I'm walking through a nanobody design run against a formylmethanofuran dehydrogenase subunit E domain-containing protein from Candidatus Bathyarchaeota archaeon. Every structure and every verdict on binding here is computed; nothing has been measured at the bench.

Target sequence: MLISKFEETINPELLRVLRKARDFHGHMGPFLVIGVRAGLTGLRRLNVERGDLNLHATVWLKYSVPLSCIVDGVQISTGCTYGNKRLAVKDSDEIRVRIESRDGQVDIALHEATLNNLKLQVLGRKVCESELERLAYEIASIDEFELFKIQSGSCTTPISSR

Starting nanobody: QVQLVESGGGLVQAGGSLRLSCAASGRTDDIFAVGWFRQAQGKEREFVATIFWFLKHPYYTNSVKGRFTISRDDATNTVYLQMNSLKPEDTAIYYCAALVVFAGSPNRDEKEYDYWGQGTQVTVSS

Predicted starting complex, target first:
């Protein structure tokens, strides 16, 4: 009941990836969806396909559940994984995802207000599975520019002057 | 089932302010979003603002951005629309609506909303 209207109205590509992510991860949570959407945003902004061998992903976060669930979402959406060595996770107080291709890079972070509200809902208290799923659906429904702060860096590393 | 009761409408001069309230009762645990829509005399009902129930993420139609603020009080399950810098073109019947089946969208389309209040008149003079 709760998911049927969602499946009828959500972007079909996003739904397909979310289903794969849920199957891999074991449940549908808001941080998993953040990871999926960050990866897809990166691919679209760089105009590259999932699994491109030139893609690399870096995730900055405190490596702890539930925040670390972002990593699974990024892996599934981008095809950059620990196993194929195209994904790195770095310890940080900041949550940020970088997707890199041959031609450029994009940094993706949550707006502070959205991140703070999400933390209030899920950290430091018991959260049931249905509540996590509802939060995940809200995250899936927020417009990209309202959900993410996106910064593109098309410049390569500075080439030695001359 | 969800019941919605609007209040706070009235007559105000241009440049003034009003705060509309939408009190939700019944199965409020089923709510995903609450939105405000308005209908001016002889016009189609149009989207004004909506707020996601849990994250409280708001959306606004362009003509009210910066003037209207939507918010939610967790303790009373009441959604507010603070309307500042009111203009004569804001004159309309304002309806609150609740979406109880998640639509996977920013919730701007009135056809996505399942329960509706009776409406409250807002009239902005001169």
């Amino acid at each position: 009941m709760l998911i049927s209207k969602f499946e009828e109205t959500i972007n079909p590509e996003l739904l397909r990836v979310l289903r794969k992510a849920r199957d891999f991860h074991g449940h549908m949570g808001p941080f998993l969806v953040i990871g999926v959407r960050a990866g897809l945003t990166g691919l679209r902004r760089l105009n590259v396909e999932r699994g491109d061998l030139n893609l690399h992903a870096t995730v900055w976060l405190k490596y702890s559940v539930p925040l670390s669930c972002i990593v699974d979402g990024v892996q599934i959406s981008t095809g950059c994984t620990y196993g194929n060595k195209r994904l790195a996770v770095k310890d940080s107080d900041e949550i940020r995802v970088r997707i890199e291709s041959r031609d450029g890079q994009v940094d993706i972070a949550l707006h502070e207000a959205t991140l703070n509200n999400l933390k209030l809902q899920v950290l430091g208290r018991k959260v049931c599975e249905s509540e996590l799923e509802r939060l995940a659906y809200e995250i899936a429904s927020i417009d990209e520019f309202e959900l993410f702060k996106i910064q593109s860096g098309s410049c390569t590393t500075p080439i030695s002057s001359r | 089932q969800v019941q919605l009761v609007e209040s706070g409408g009235g007559l105000v001069q241009a440049g003034g302010s009003l705060r509309l309230s939408c009190a939700a009762s019944g199965r409020t645990d089923d709510i995903f979003a609450v939105g405000w829509f308005r209908q001016a005399q002889g016009k189609e009902r149009e989207f004004v603002a909506t707020i996601f129930w849990f994250l409280k993420h708001p959306y606004y139609t362009n003509s009210v951005k910066g003037r209207f603020t939507i918010s939610r009080d967790d303790a009373t399950n009441t959604v507010y629309l603070q309307m500042n810098s009111l203009k004569p073109e804001d004159t309309a019947i304002y309806y609150c609506a609740a979406l109880v089946v998640f639509a996977g969208s920013p919730n701007r389309d009135e056809k996505e909303y399942d329960y509706w209040g009776q409406g409250t008149q807002v009239t902005v003079s001169s």

Numbering simply runs along each chain as shown, so don't read it as an antibody scheme.

The starting design sits on target helix residues 131 to 141 and the nearby N-terminal segment. From CDR2, Leu55 fills a greasy pocket formed by target Asn117, Leu118, Leu135, Glu138 and Ile139, while Phe52 and Phe54 also pack on Glu138. His57 and Tyr59 reach target Asp143 and Glu146. In CDR3, Phe102 lies against target Phe6 and Tyr137, and Ala103 and Glu112 make backbone hydrogen bonds to target Thr9 and Lys5. CDR1 touches target Arg134.

## Round 1: position 54

The mutation is p.Phe54Arg, in CDR2. Phe54 packs against target Arg134, Leu135 and Glu138, and its backbone hydrogen-bonds to Glu138.

Checked p.Phe54Arg in silico; looks like a binder upgrade, so it becomes the parent. Arg54 keeps the old contacts and adds salt bridges to target Glu131 and Glu138. Those two acids probably reward a positive charge, even with target Arg134 close by.

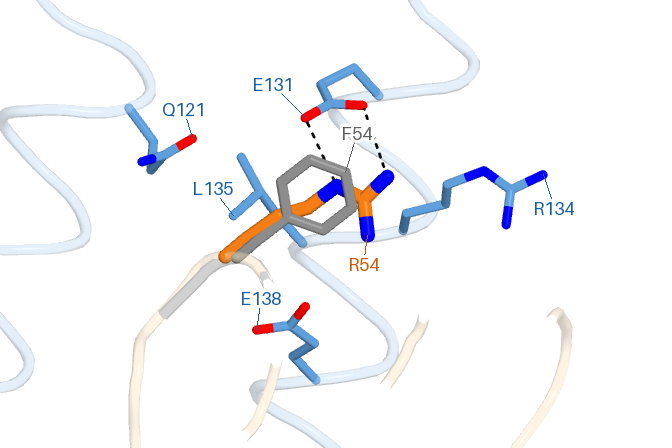
p.Phe54Arg with the old side chain in gray, the new one in orange, and target Gln121, Glu131, Arg134, Leu135 and Glu138 in blue. Dashes in these pictures mark polar contacts in a single prediction; the text counts only contacts that most of the models share.

## Round 2: positions 54 and 102

Two mutations arrive together: p.Arg54Thr and, in CDR3, p.Phe102Tyr. Arg54 holds the two salt bridges; Phe102 packs on target Ile3, Phe6 and Tyr137 and shares a backbone hydrogen bond with Phe6.

Note on p.Arg54Thr plus p.Phe102Tyr: predicted binding goes down, and the parent stays. Thr54 still hydrogen-bonds to Glu138 but has no charge to offer. Tyr102 gains a hydrogen bond to target Ser141 and loses Ile3 and Tyr137. The whole pose shifts, so the blame can't be divided; the missing salt bridges are a likely part of it.

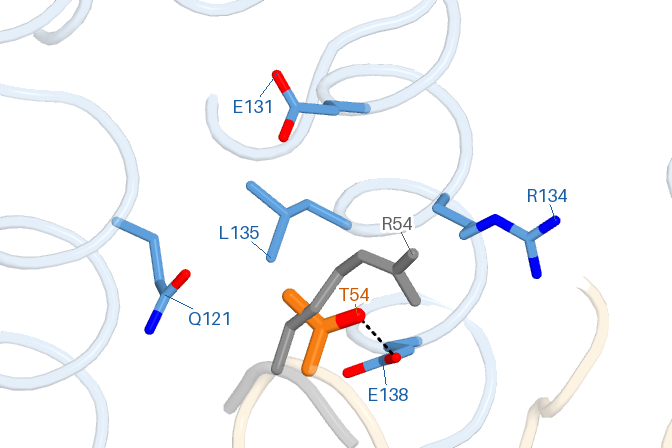
p.Arg54Thr beside target Gln121, Glu131, Arg134, Leu135 and Glu138.

## Round 3: position 54 alone

Here p.Arg54Gln is tested by itself, against the same salt bridges to target Glu131 and Glu138.

Probably, p.Arg54Gln leaves the binder binding the target less tightly, and the parent stays. Gln54 still packs on Leu135 and Glu138 and keeps the backbone hydrogen bond, but both salt bridges are gone. Since nothing else is mutated, this suggests that polarity without charge isn't enough here.

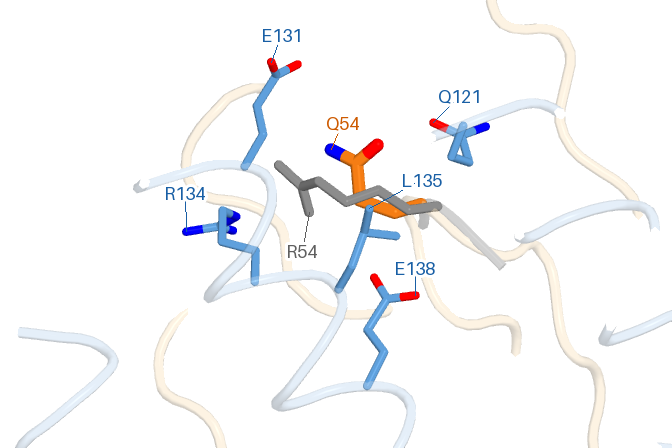
p.Arg54Gln beside target Gln121, Glu131, Arg134, Leu135 and Glu138.

## Round 4: positions 55 and 104

The pair is p.Leu55Phe in CDR2 and p.Gly104Ala in CDR3. Leu55 sits in the greasy pocket, with backbone hydrogen bonds to target Asn117 and Glu138. Gly104 offers a backbone hydrogen bond to target Thr9.

After p.Leu55Phe plus p.Gly104Ala, the binder is predicted to bind far more loosely, so the parent stays. Oddly, the contacts look healthy: Phe55 keeps its backbone bonds and adds target Thr114 and Ile142, while Ala104 keeps its bond to Thr9. The contacts don't explain the drop; the larger ring may strain a pocket that suits leucine, but the two mutations aren't separated.

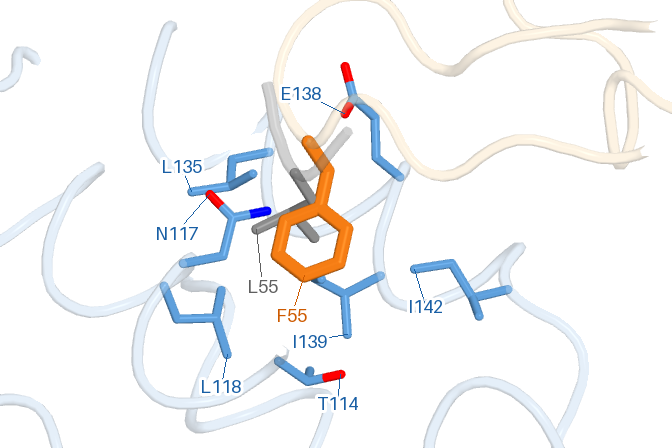
p.Leu55Phe with target Thr114, Asn117, Leu118, Leu135, Glu138, Ile139 and Ile142.

## Round 5: positions 52 and 59

Both mutations are in CDR2: p.Phe52Thr and p.Tyr59Lys. Phe52 packs on target Glu138, Ser141 and Ile142. Tyr59 packs on target Asp143 and Glu146, and its side chain hydrogen-bonds to the backbone of Asp143.

Checked p.Phe52Thr plus p.Tyr59Lys in silico; looks like a severe binder downgrade. The parent stays. The model can't place this variant reliably, so there are no new contacts to read. Losing two aromatic side chains at once is a plausible cause, though their shares are unknown.

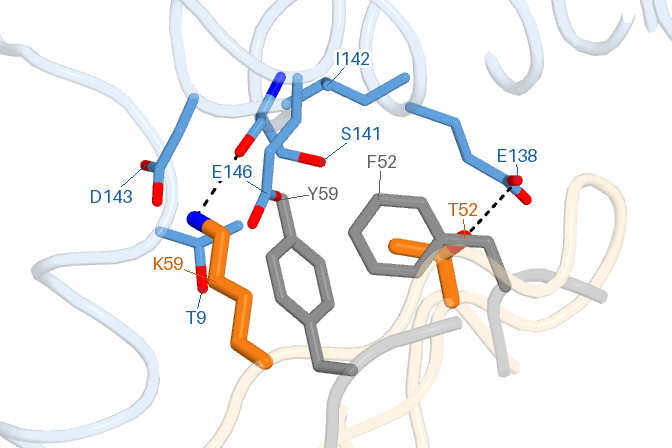
p.Phe52Thr and p.Tyr59Lys with target Thr9, Glu138, Ser141, Ile142, Asp143 and Glu146.

## Round 6: positions 32 and 112

This round pairs p.Phe32His in CDR1 with p.Glu112Gln in CDR3. Phe32 packs on target Tyr137 and Glu138; Glu112 has only a marginal contact with target Lys5.

Note on p.Phe32His plus p.Glu112Gln: predicted binding stays put, and the parent is kept. His32 holds on to Glu138 but drops Tyr137, while Gln112 picks up a backbone hydrogen bond to Lys5. Small losses and gains may simply cancel.

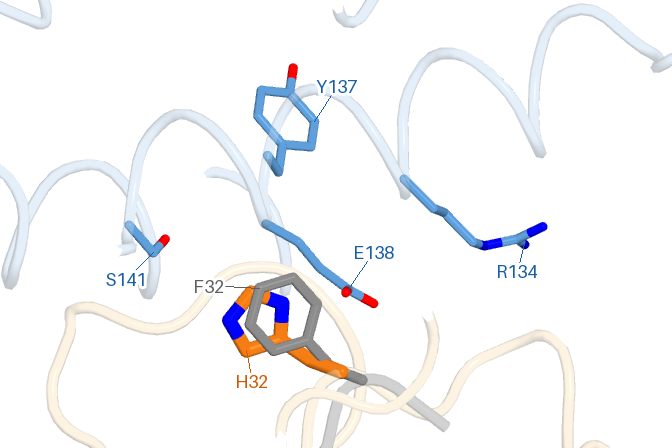
p.Phe32His with target Arg134, Tyr137, Glu138 and Ser141.

## Round 7: positions 53 and 114

The mutations are p.Trp53Tyr in CDR2 and p.Asp114Ser in CDR3. Trp53 only grazes target Glu138, and Asp114 has no lasting contact with the target.

Probably, p.Trp53Tyr plus p.Asp114Ser leaves the binder binding the target just as tightly; the parent is kept. Tyr53 grazes Glu138 just as Trp53 did, and Ser114 makes no steady contact either. Side chains this peripheral likely have little to lose.

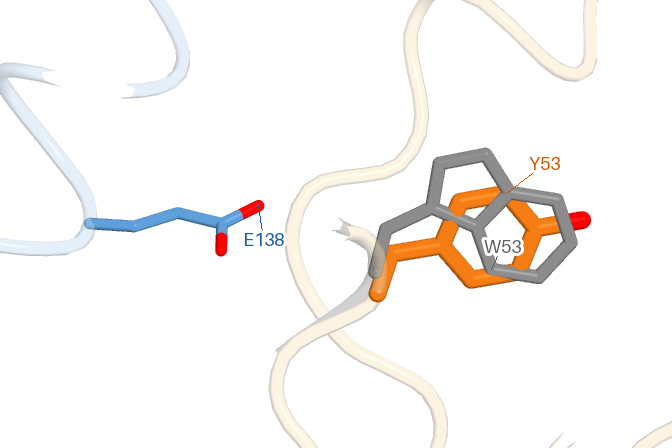
p.Trp53Tyr next to target Glu138.

## Round 8: positions 29 and 102

Now p.Asp29Ser in CDR1 comes with p.Phe102Val in CDR3. Asp29 is at the fringe, near target Arg134. Phe102 packs on target Ile3, Phe6 and Tyr137.

After p.Asp29Ser plus p.Phe102Val, the binder is predicted to bind more tightly, and the double mutant becomes the parent. Val102 keeps Phe6, Tyr137 and the backbone bond to Phe6, trading Ile3 for Leu2. A compact greasy side chain seems to suit this patch, though the serine could contribute too.

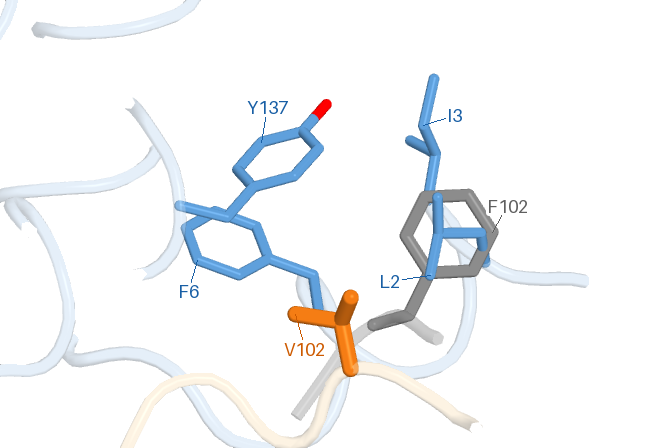
p.Phe102Val with target Leu2, Ile3, Phe6 and Tyr137.

## Round 9: position 55 again

A single mutation, p.Leu55Lys, puts a charge where Leu55 fills the pocket around target Leu118, Leu135 and Ile139.

Checked p.Leu55Lys in silico; looks like a drastic binder downgrade, and the parent stays. No trustworthy placement comes back. The likely reason is simple: a charged side chain is a poor fit for a mostly greasy pocket.

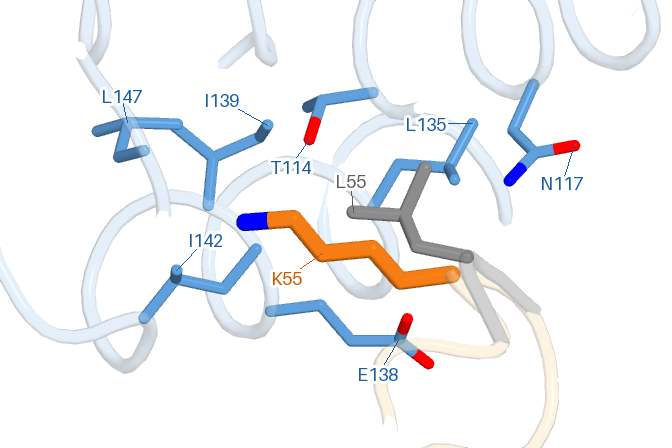
p.Leu55Lys laid onto the earlier design's pose, with target Thr114, Asn117, Leu135, Glu138, Ile139, Ile142 and Leu147.

## Round 10: position 104

The mutation is p.Gly104Phe, in CDR3. Gly104 has no side chain and contributes a backbone hydrogen bond to target Thr9.

Note on p.Gly104Phe: predicted binding goes down, so the parent stays. Phe104 finds new contacts with target Ile10, Leu14 and Ala140, but the bond to Thr9 disappears. The new packing apparently doesn't repay the cost of fitting a bulky ring here.

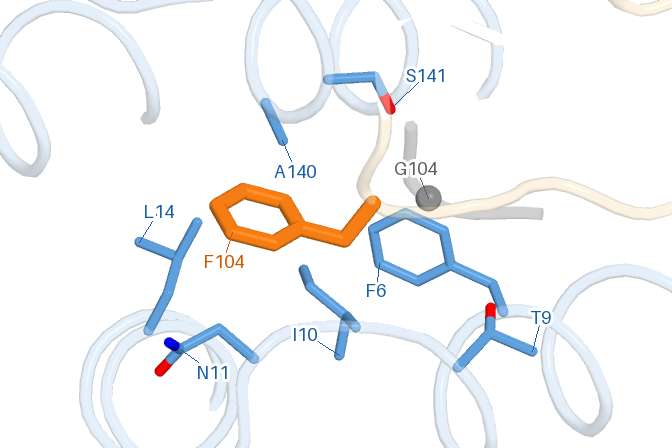
p.Gly104Phe with target Phe6, Thr9, Ile10, Asn11, Leu14, Ala140 and Ser141.

## Round 11: positions 99 and 103

Two CDR3 mutations, p.Leu99Gln and p.Ala103Ser, are made together. Leu99 doesn't touch the target in any lasting way; Ala103 brushes target Phe6 and Thr9.

Probably, p.Leu99Gln plus p.Ala103Ser leaves the binder binding the target more tightly. This is the new parent. Ser103 packs on target Lys5 and hydrogen-bonds to Thr9, while Gln99 still makes no steady contact. A small polar group near a threonine is a sensible explanation, but a contribution from Gln99 isn't ruled out.

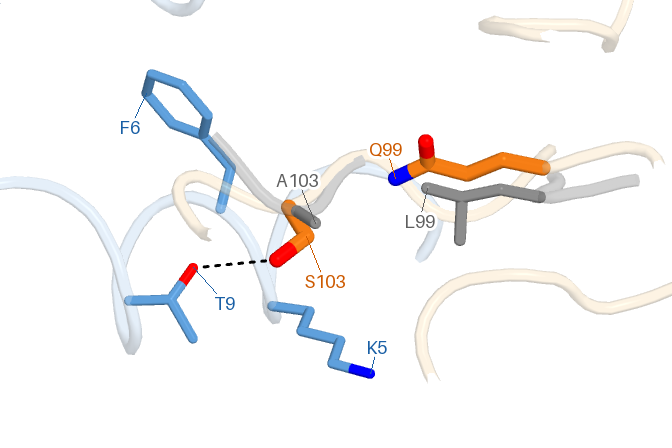
p.Leu99Gln and p.Ala103Ser with target Lys5, Phe6 and Thr9.

## Round 12: position 101

On its own, p.Val101Gln changes a CDR3 residue that packs on target Leu2 and Lys5.

After p.Val101Gln, the binder is predicted to bind as before, and the parent is kept. Gln101 retains only a light touch on Lys5, and Arg54 loses a backbone hydrogen bond to target Gln121. The valine's contacts were probably worth little.

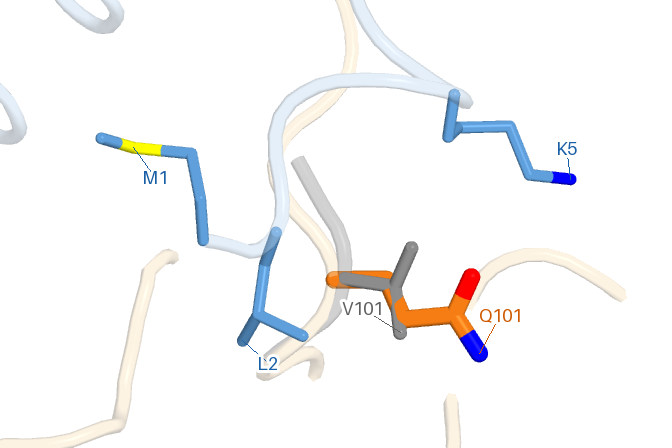
p.Val101Gln with target Met1, Leu2 and Lys5.

## Round 13: positions 52 and 101

The same p.Val101Gln returns, now with p.Phe52Leu in CDR2. Phe52 packs on target Glu138, Ser141 and Ile142; Val101 still packs on Leu2 and Lys5.

Checked p.Phe52Leu plus p.Val101Gln in silico; looks like a binder upgrade, and the pair becomes the parent. Leu52 keeps Glu138 and Ile142 but gives up Ser141. As p.Val101Gln alone changed little, the gain points to Leu52, perhaps because a smaller greasy side chain fits better.

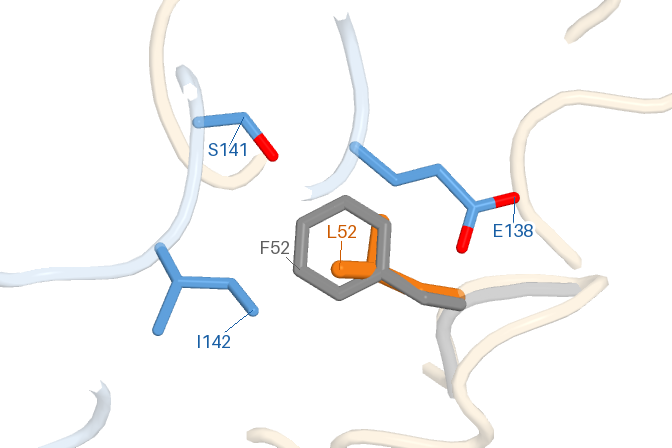
p.Phe52Leu with target Glu138, Ser141 and Ile142.

## Round 14: positions 52 and 102

This round combines p.Leu52Phe, a reversal, with p.Val102Tyr. Leu52 packs on target Glu138 and Ile142; Val102 packs on target Met1, Ile3, Phe6 and Tyr137.

Note on p.Leu52Phe plus p.Val102Tyr: predicted binding goes down sharply. The parent stays. Phe52 regains Ser141, but Tyr102 keeps only Phe6 and Tyr137, and the Ser103 bond to Thr9 and the Glu112 salt bridge to Lys5 vanish. The bulkier Tyr102 may disturb its surroundings, though the reversal could share the blame.

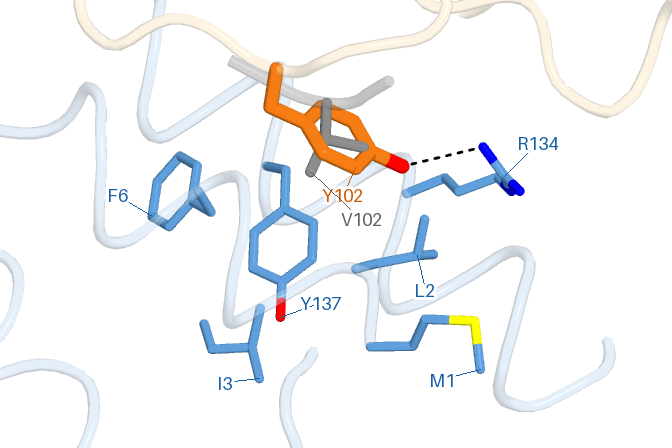
p.Val102Tyr with target Met1, Leu2, Ile3, Phe6, Arg134 and Tyr137.

## Round 15: positions 29 and 57

The pair is p.Ser29Thr in CDR1 and p.His57Lys in CDR2. Ser29 sits at the edge near target Glu131 and Arg134. His57 packs on target Ile142 and Glu146 and hydrogen-bonds to Glu146.

Probably, p.Ser29Thr plus p.His57Lys leaves the binder binding the target far less tightly, so the parent stays. Lys57 does form a salt bridge with Glu146, but it loses Ile142, and the bonds from Tyr59 to Asp143 and from Glu112 to Lys5 go as well. One new salt bridge apparently can't cover those losses.

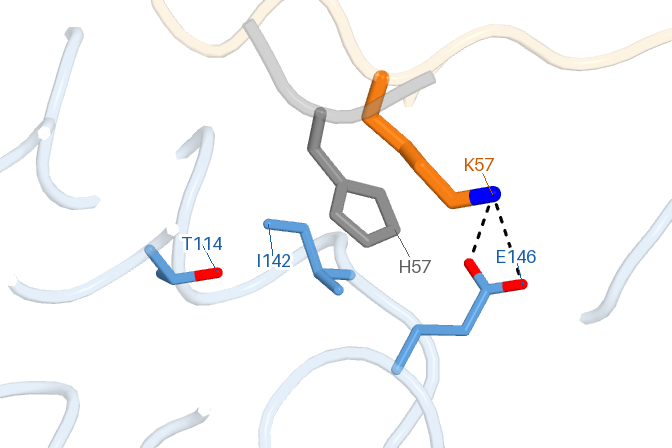
p.His57Lys with target Thr114, Ile142 and Glu146.

## Round 16: position 55 once more

The single mutation p.Leu55His replaces the leucine in the pocket lined by target Leu118, Leu135 and Ile139.

After p.Leu55His, the binder is predicted to bind much more loosely, and the parent stays. Again the model offers no dependable placement. Histidine is more polar than leucine, which probably counts against it in this pocket.

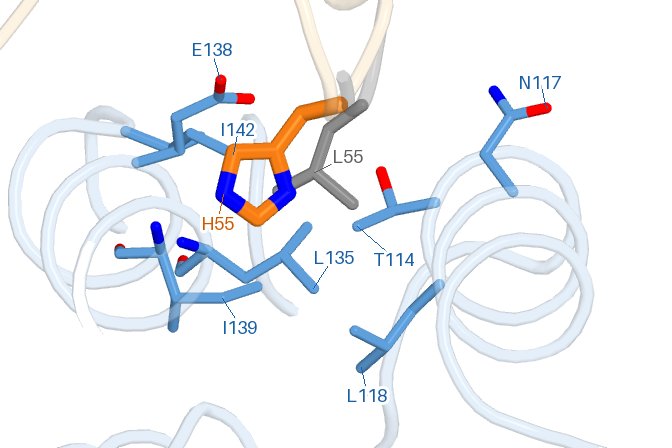
p.Leu55His laid onto the earlier design's pose, with target Thr114, Asn117, Leu118, Leu135, Glu138, Ile139 and Ile142.

## Round 17: positions 54 and 102

This pair is p.Arg54Ser and p.Val102Tyr. Arg54 holds salt bridges to target Glu131 and Glu138; Val102 packs on target Met1, Ile3, Phe6 and Tyr137.

Checked p.Arg54Ser plus p.Val102Tyr in silico; looks like a binder downgrade, and the parent stays. Ser54 hydrogen-bonds to Glu138 but loses both salt bridges and its packing. Tyr102 keeps the backbone bond to Phe6 and touches Leu2 and Arg134. The lost charge is a likely contributor, with Tyr102's share unresolved.

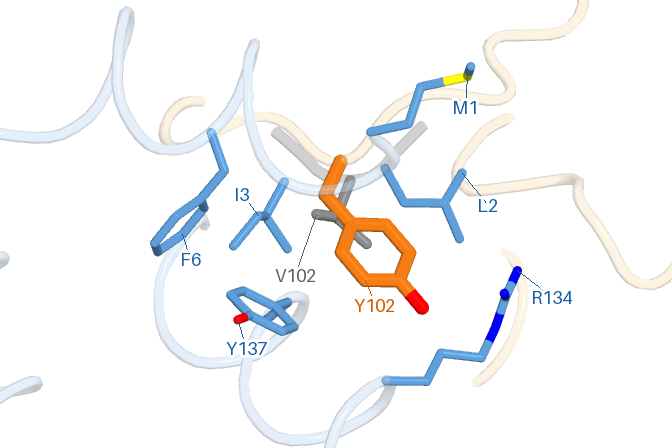
p.Val102Tyr with target Met1, Leu2, Ile3, Phe6, Arg134 and Tyr137.

## Where it ends up

The round 13 parent is the overall best, and it is predicted to bind far better than the starting design. It carries p.Asp29Ser, p.Phe52Leu, p.Phe54Arg, p.Leu99Gln, p.Val101Gln, p.Phe102Val and p.Ala103Ser.

Final nanobody: QVQLVESGGGLVQAGGSLRLSCAASGRTSDIFAVGWFRQAQGKEREFVATILWRLKHPYYTNSVKGRFTISRDDATNTVYLQMNSLKPEDTAIYYCAAQVQVSGSPNRDEKEYDYWGQGTQVTVSS

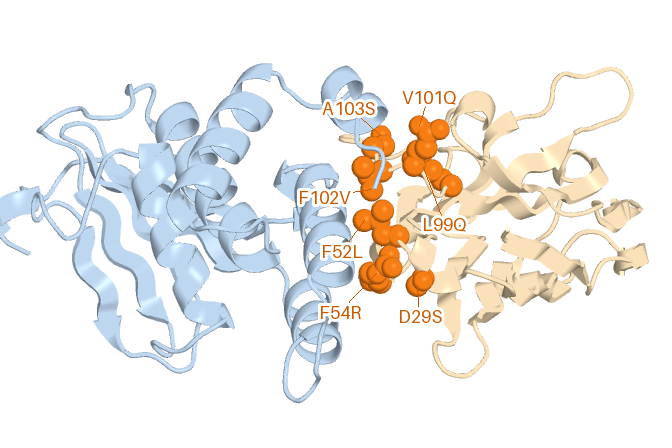
The whole final complex, with the target in pale blue, the binder in pale orange, and the side chains that differ from the start as orange spheres.

## What this target wants from a binder

The predictions favor a greasy CDR2 anchor with a positive charge beside it. Position 55 should stay leucine: lysine and histidine each fare badly alone, and phenylalanine does so alongside another mutation. Position 54 wants arginine for target Glu131 and Glu138; glutamine alone is worse, and threonine and serine are worse in company. At 52, leucine looks better than phenylalanine, and threonine went badly, though only in a pair.

Keep His57 and Tyr59 by target Asp143 and Glu146, since replacing either came with a large predicted loss, though never in isolation. In CDR3, position 102 favors compact, greasy valine over phenylalanine or tyrosine, again judged from paired mutations. Serine at 103 seems to suit target Thr9, and glycine at 104 shouldn't become phenylalanine. Position 101 tolerates glutamine, and so, in the pairs tried, do 32, 53, 112 and 114 tolerate their changes. Above all, avoid putting polarity into the Leu55 pocket or giving up the positive charge at 54.